Engineer: The target is the heme-degrading domain-containing protein from the Terrabacteria group.

Target sequence: MNILGGFIMCENLNILKKQEELLQFDHFSNNDAFELGSFMVSYARKHNITIAVSIRLNNGCILFQHCPDGTNLLNQKWMERKFNSVKLMERSSLLSTFTFEHDKDTLETHALSNKDYALCGGGFPIRIKDSQTVIGVIIASNLYHISDHEFIISCLKEYLNCPDAPAFPYTLPE

Starting minibinder: SAAELVREKAEEVRAANPGMKDHEVLVEAAIRVAGEPLEVDVGRYRATMEREDGIPVVRVERR

Predicted structure:
Amino acid sequence: MNILGGFIMCENLNILKKQEELLQFDHFSNNDAFELGSFMVSYARKHNITIAVSIRLNNGCILFQHCPDGTNLLNQKWMERKFNSVKLMERSSLLSTFTFEHDKDTLETHALSNKDYALCGGGFPIRIKDSQTVIGVIIASNLYHISDHEFIISCLKEYLNCPDAPAFPYTLPE
Amino acid sequence: SAAELVREKAEEVRAANPGMKDHEVLVEAAIRVAGEPLEVDVGRYRATMEREDGIPVVRVERR
């Protein structure tokens, strides 16, 4: 990593950390998972996005899941691995991905296998504002992994009325 | 140069992710190299990095 690259990656990490600071929940019940999940499905349809969505408690209970036409069991295998990463590290899977890159870290260093964990975007912690406890995970799968992550961010910015939460700074060609 | 670093990183990204699309490989490589200034052509895509309101933004576009 060159010196200039180190500064820019730190800026990217700070953006992801800021998203997690701002996009937290006052409370989160089983019924809230239905409301959020339904909002996310409607958001995806409105924007012509095909993406699988899951909301799970850390004990593995699936509170919401929608797997639209164009997704399959492979998407669900990815969601399981993303879930495991967020549950373990209590950070979005994209933040973990770039933190590992910045620190030159690997799953293997921690005795973890890429069969069970994913270092890619598309998992986001459900953090309770007062306690800072992470109780579950919001998961998306079907796009480029940064786009899976940013889909969740876009939904949460609107759902939680947090327009000041920053987007991750990238653009893909159409 | 930043261009050479991005091309080298892109080879690494592709090797680790053989099904990844060309434009996604380039986005990934450009983000991970995170060098300024950046303007790199790889195949039919061009990656740039510019600051918008002080924030470095990686853009990949079709040439």
């Amino acid at each position: 990593m060159n010196i200039l690259g180190g500064f820019i990656m730190c800026e990217n990490l700070n953006i992801l950390k800021k998203q997690e600071e701002l996009l937290q929940f006052d409370h989160f019940s089983n019924n809230d998972a239905f409301e959020l999940g339904s909002f996310m499905v409607s958001y995806a349809r409105k924007h012509n996005i095909t993406i699988a969505v899951s909301i799970r408690l850390n004990n593995g209970c699936i509170l919401f899941q929608h797997c639209p036409d164009g997704t399959n069991l492979l998407n669900q295998k990815w969601m399981e691995r993303k879930f495991n990463s967020v549950k373990l590290m209590e950070r979005s899977s994209l933040l973990s991905t770039f933190t590992f890159e910045h620190d030159k870290d690997t799953l293997e260093t921690h005795a973890l296998s890429n069969k069970d964990y994913a270092l890619c975007g598309g998992g986001f912690p459900i953090r309770i504002k007062d306690s800072q406890t992470v109780i579950g995970v919001i998961i998306a799968s079907n796009l480029y992994h940064i786009s899976d992550h940013e889909f969740i961010i876009s939904c949460l910015k609107e759902y939680l009325n947090c327009p000041d939460a920053p987007a991750f700074p990238y653009t893909l060609p159409e | 140069s930043a261009a050479e670093l991005v091309r080298e990183k892109a080879e690494e990204v592709r090797a680790a992710n053989p099904g990844m699309k060309d434009h996604e490989v380039l986005v990934e490589a450009a983000i991970r190299v995170a060098g300024e200034p950046l303007e790199v052509d790889v195949g039919r895509y061009r990656a740039t990095m510019e600051r918008e309101d002080g924030i470095p933004v990686v853009r990949v576009e079709r040439r």

Analyst: All structures and binding effects here are computed predictions that only experiments could confirm.

Engineer: The binder's R59, on strand 3, lies against the target's T171 and hydrogen-bonds to it. What does R59→I do?

Analyst: Predicted affinity decreases sharply, and no reliable binding mode emerges. Isoleucine's side chain cannot form hydrogen bonds, so arginine's long reach and polar tip probably matter here.

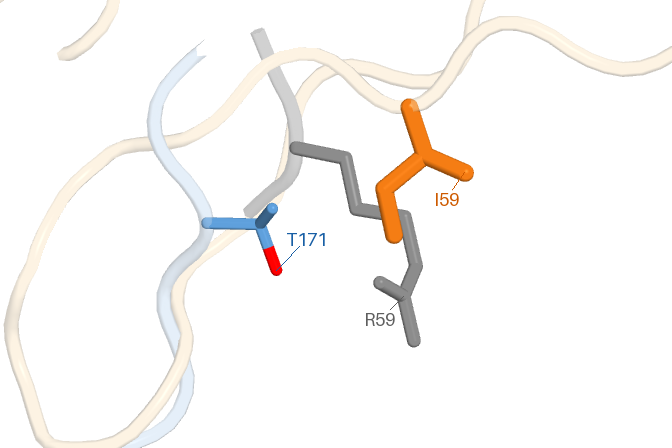
R59→I beside target T171, with the old side chain gray, the new one orange and target residues blue. Throughout, dashed lines are the polar contacts of just the one model drawn; the text counts only contacts that most of the models share.

Engineer: On binder strand 2, R51 forms a salt bridge with target E11. How does R51→G fare?

Analyst: It greatly underperforms the starting design in silico, with no convincing complex. Glycine removes the positive charge facing E11 and may also loosen the strand.

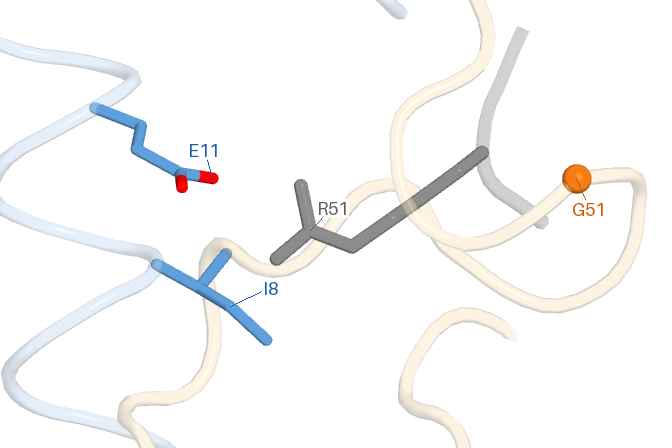
R51→G near target I8 and E11.

Engineer: E28, on binder helix 2, hydrogen-bonds to target Y144 and H145 and rests against the histidine. What about E28→D?

Analyst: The mutation is predicted to be beneficial, making this the best design so far. D28 keeps both hydrogen-bond partners, adds a backbone hydrogen bond with Y144 and now rests against that tyrosine. The shorter acid probably allows a closer fit, although binder M49 eases away from target I8 and binder V58 loses its backbone bond to target P169.

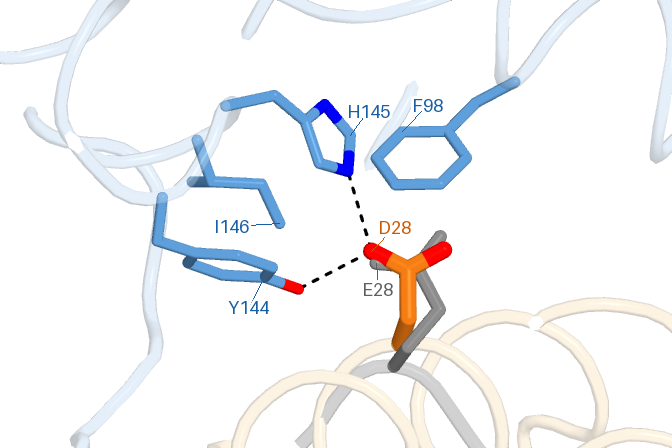
E28→D among target F98, Y144, H145 and I146.

Engineer: With D28 in place, what follows from E24→R? That helix 2 glutamate touches target Y144.

Analyst: A large decrease in predicted affinity. The binder's placement becomes uncertain, so contacts offer no explanation; either the added bulk or the reversed charge could be responsible.

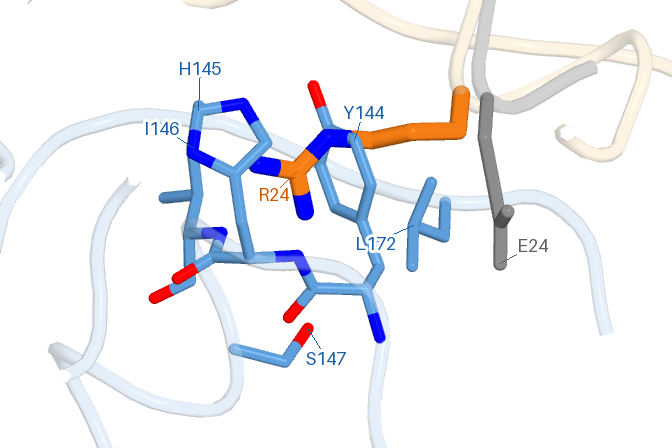
E24→R near target Y144, H145 and L172.

Engineer: On the same helix, I31 nestles against target F98 and F168. How about I31→Q?

Analyst: That is predicted to be strongly deleterious, leaving no dependable docking. A polar amide is probably a poor substitute for a hydrocarbon side chain against these aromatic rings.

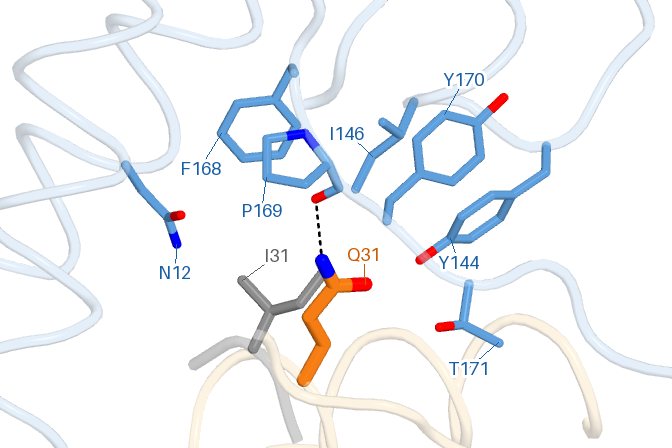
I31→Q near target N12, Y144 and F168.

Engineer: K9, on binder helix 1, makes a salt bridge with target E101. What happens with K9→H?

Analyst: It underperforms the best design so far in silico. H9 has no lasting contact with the target, likely because histidine is shorter and mostly uncharged. Other contacts shift too: binder V27 gains target Y170, while binder D28 loses its backbone bond with Y144.

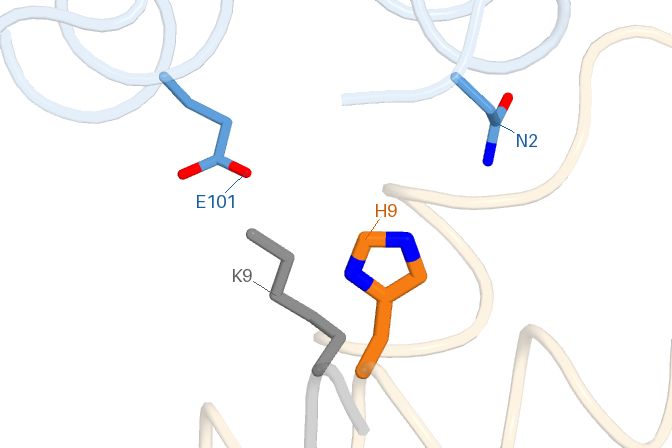
K9→H near target N2 and E101.

Engineer: The binder's D28 hydrogen-bonds to target Y144 and H145. What does D28→S give?

Analyst: Predicted affinity decreases steeply, and the complex cannot be modelled with confidence. Both acids engage this site, which suggests it favors a carboxylate that serine's small hydroxyl cannot replace. D28 stays.

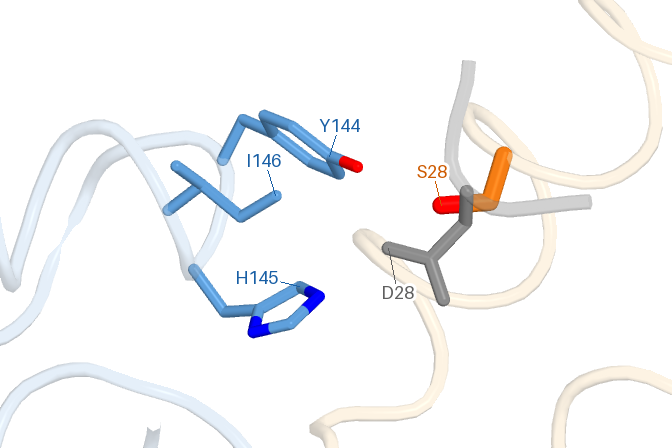
D28→S beside target Y144, H145 and I146.

Engineer: P56, on binder strand 3, sits against target I8 and E11. How does P56→L compare?

Analyst: It is predicted to be deleterious. L56 still touches I8 but leaves E11, and binder R59 loses its hydrogen bond to T171. Proline's compact, rigid ring may help position the strand.

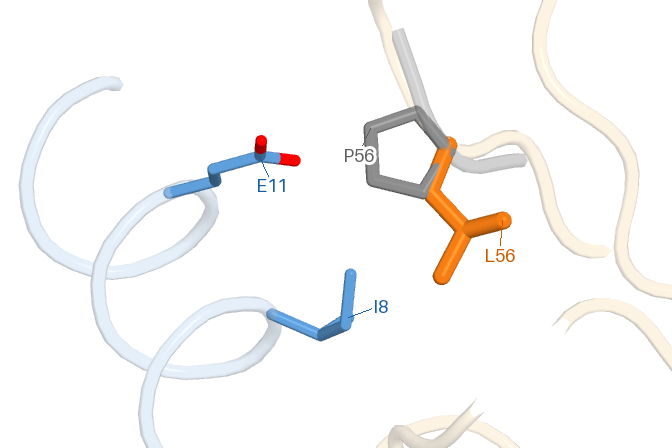
P56→L beside target I8 and E11.

Engineer: Further along that strand, the V60 side chain meets target P173. And V60→L?

Analyst: This variant underperforms by a wide margin in silico and has no well-defined binding mode. Leucine is larger and less inclined to form strands, so it may disturb the backbone pairing with target T171.

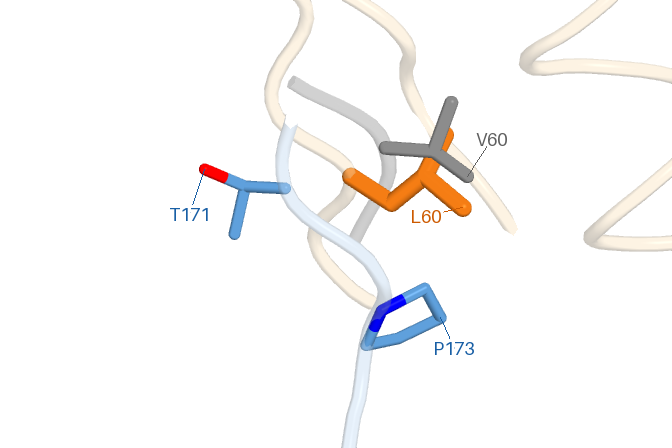
V60→L beside target T171 and P173.

Engineer: Back at binder R59, which hydrogen-bonds to target T171, what does R59→Q do?

Analyst: Predicted affinity decreases greatly, with no trustworthy arrangement of the chains. Glutamine can hydrogen-bond yet fares like isoleucine, suggesting that arginine's length or charge is needed.

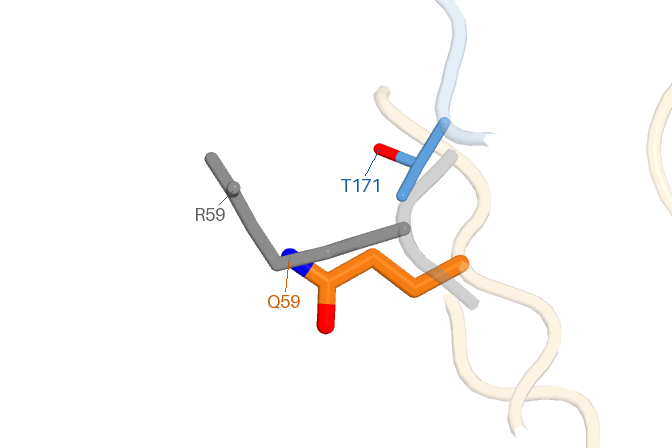
R59→Q beside target T171.

Engineer: And P56→I, at the binder proline touching target I8 and E11?

Analyst: It is predicted to be highly deleterious, and the docking is unreliable. Together with leucine, this suggests that a larger hydrophobic side chain cannot stand in for proline's shape.

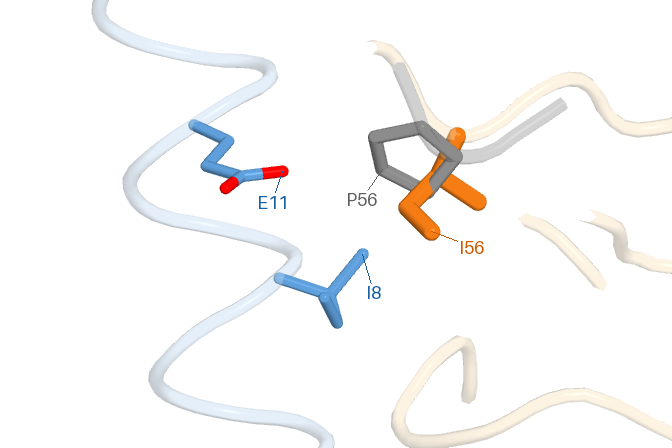
P56→I beside target I8 and E11.

Engineer: What about R51→D, where the binder pairs with target E11?

Analyst: In silico it heavily underperforms the best design so far, yielding no credible complex. Like glycine, aspartate gives up the salt bridge, and it probably repels E11 as well.

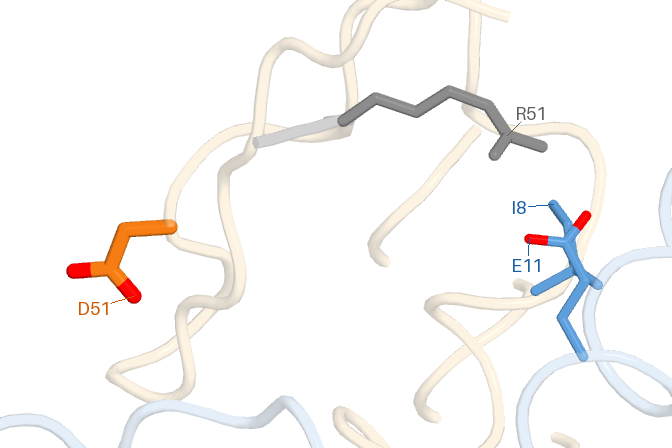
R51→D near target I8 and E11.

Engineer: M49, on binder strand 2, only grazes target I8. What comes of M49→R?

Analyst: Predicted affinity increases, so R49 joins D28 in the best design so far. R49 settles against I8, plausibly through its hydrocarbon stem, and binder V58 regains its backbone bond to target P169. These gains seem to outweigh binder A34 losing I8 and binder E36 approaching the like-charged target E11.

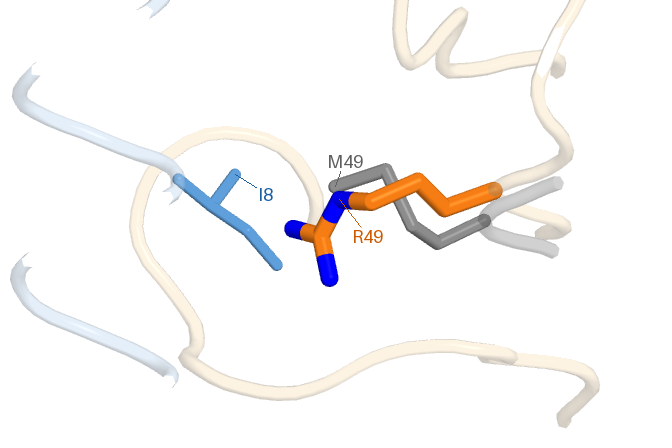
M49→R beside target I8.

Engineer: A34, in a binder loop, touches target G5. What is the effect of A34→D?

Analyst: The variant outperforms the best design so far in silico and replaces it. D34 hydrogen-bonds to the backbone of target G6, F7 and I8 and lies against G6 and F7. A target helix begins there, so the carboxylate probably caps its exposed NH groups. Among other shifts, binder I31 gains a backbone hydrogen bond with target N12 and binder R32 reaches target M9, while binder K9 loses its salt bridge with E101.

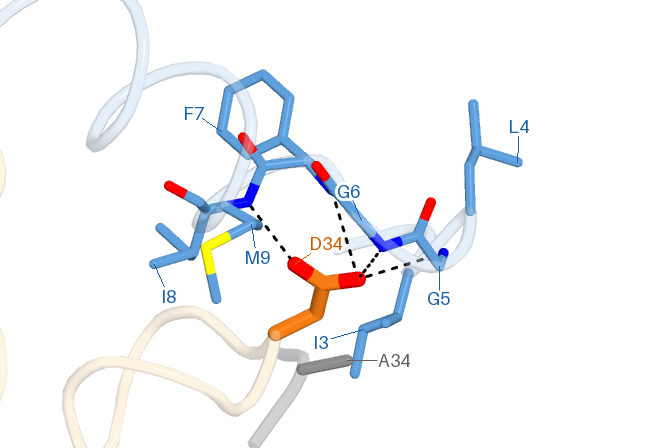
A34→D beside target G5, G6, F7 and I8.

Engineer: Y45, on binder strand 2, leans on target P173. How does Y45→T turn out?

Analyst: It is predicted to be neutral, and Y45 is retained. T45 makes no persistent contact, but binder R62 now touches P173 and hydrogen-bonds to the backbone of target E174, which may compensate.

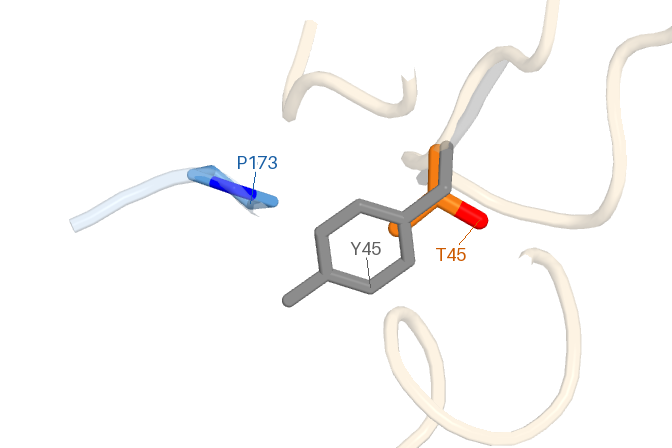
Y45→T near target P173.

Engineer: The binder's D34 holds the backbone of target G6, F7 and I8. What about D34→R?

Analyst: Predicted affinity decreases. R34 finds no stable partner, and the links to target N12 and M9 disappear, although binder K9 recovers its salt bridge. This fits the capping idea, since arginine's side chain cannot accept hydrogen bonds from backbone NH groups.

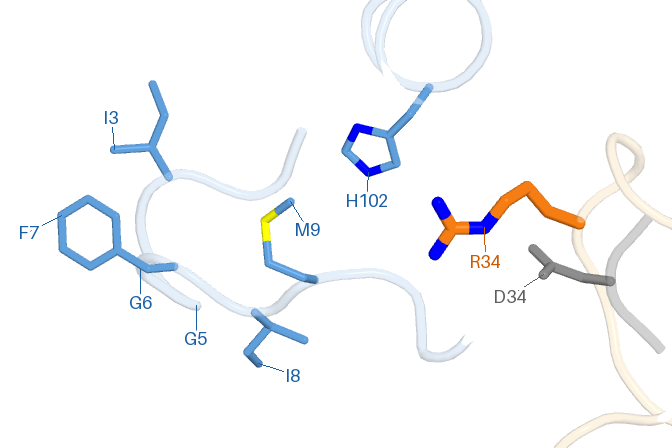
D34→R near target G6, F7, I8 and M9.

Engineer: Which design is best overall?

Analyst: The one carrying E28→D, M49→R and A34→D. It far outperforms the starting design in silico, and its interface is predicted with confidence.

Its sequence: SAAELVREKAEEVRAANPGMKDHEVLVDAAIRVDGEPLEVDVGRYRATREREDGIPVVRVERR

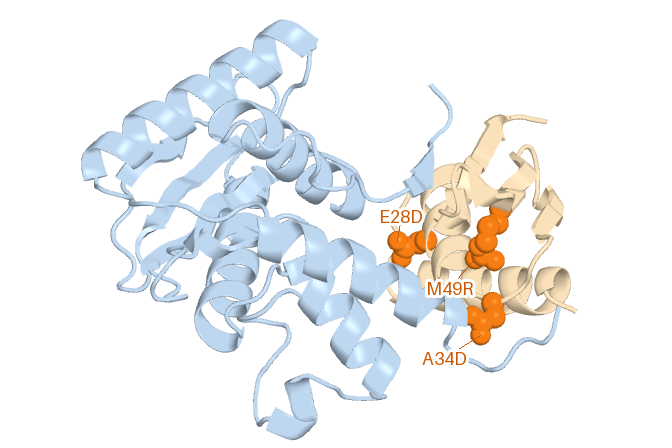
The final complex, with the target pale blue, the binder pale orange and the mutated side chains as orange spheres.

Engineer: So what does this target want from a binder?

Analyst: The predictions favor short acids at binder positions 28 and 34, the first engaging target Y144 and H145, the second the backbone from G6 to I8. They also favor hydrophobic I31 against target F98 and F168, and arginines at 49, 51 and 59, facing target I8, E11 and T171 respectively. Binder strand 3 pairs with the target backbone at P169 and T171, and does best with compact P56 and V60. Position 45 tolerates threonine, and the K9 salt bridge appears dispensable, although histidine there is disfavored.

The predictions argue against reversing the charge at binder positions 24, 34 or 51, removing it at 28, 51 or 59, placing a polar side chain at 31, or adding bulk at 56 or 60.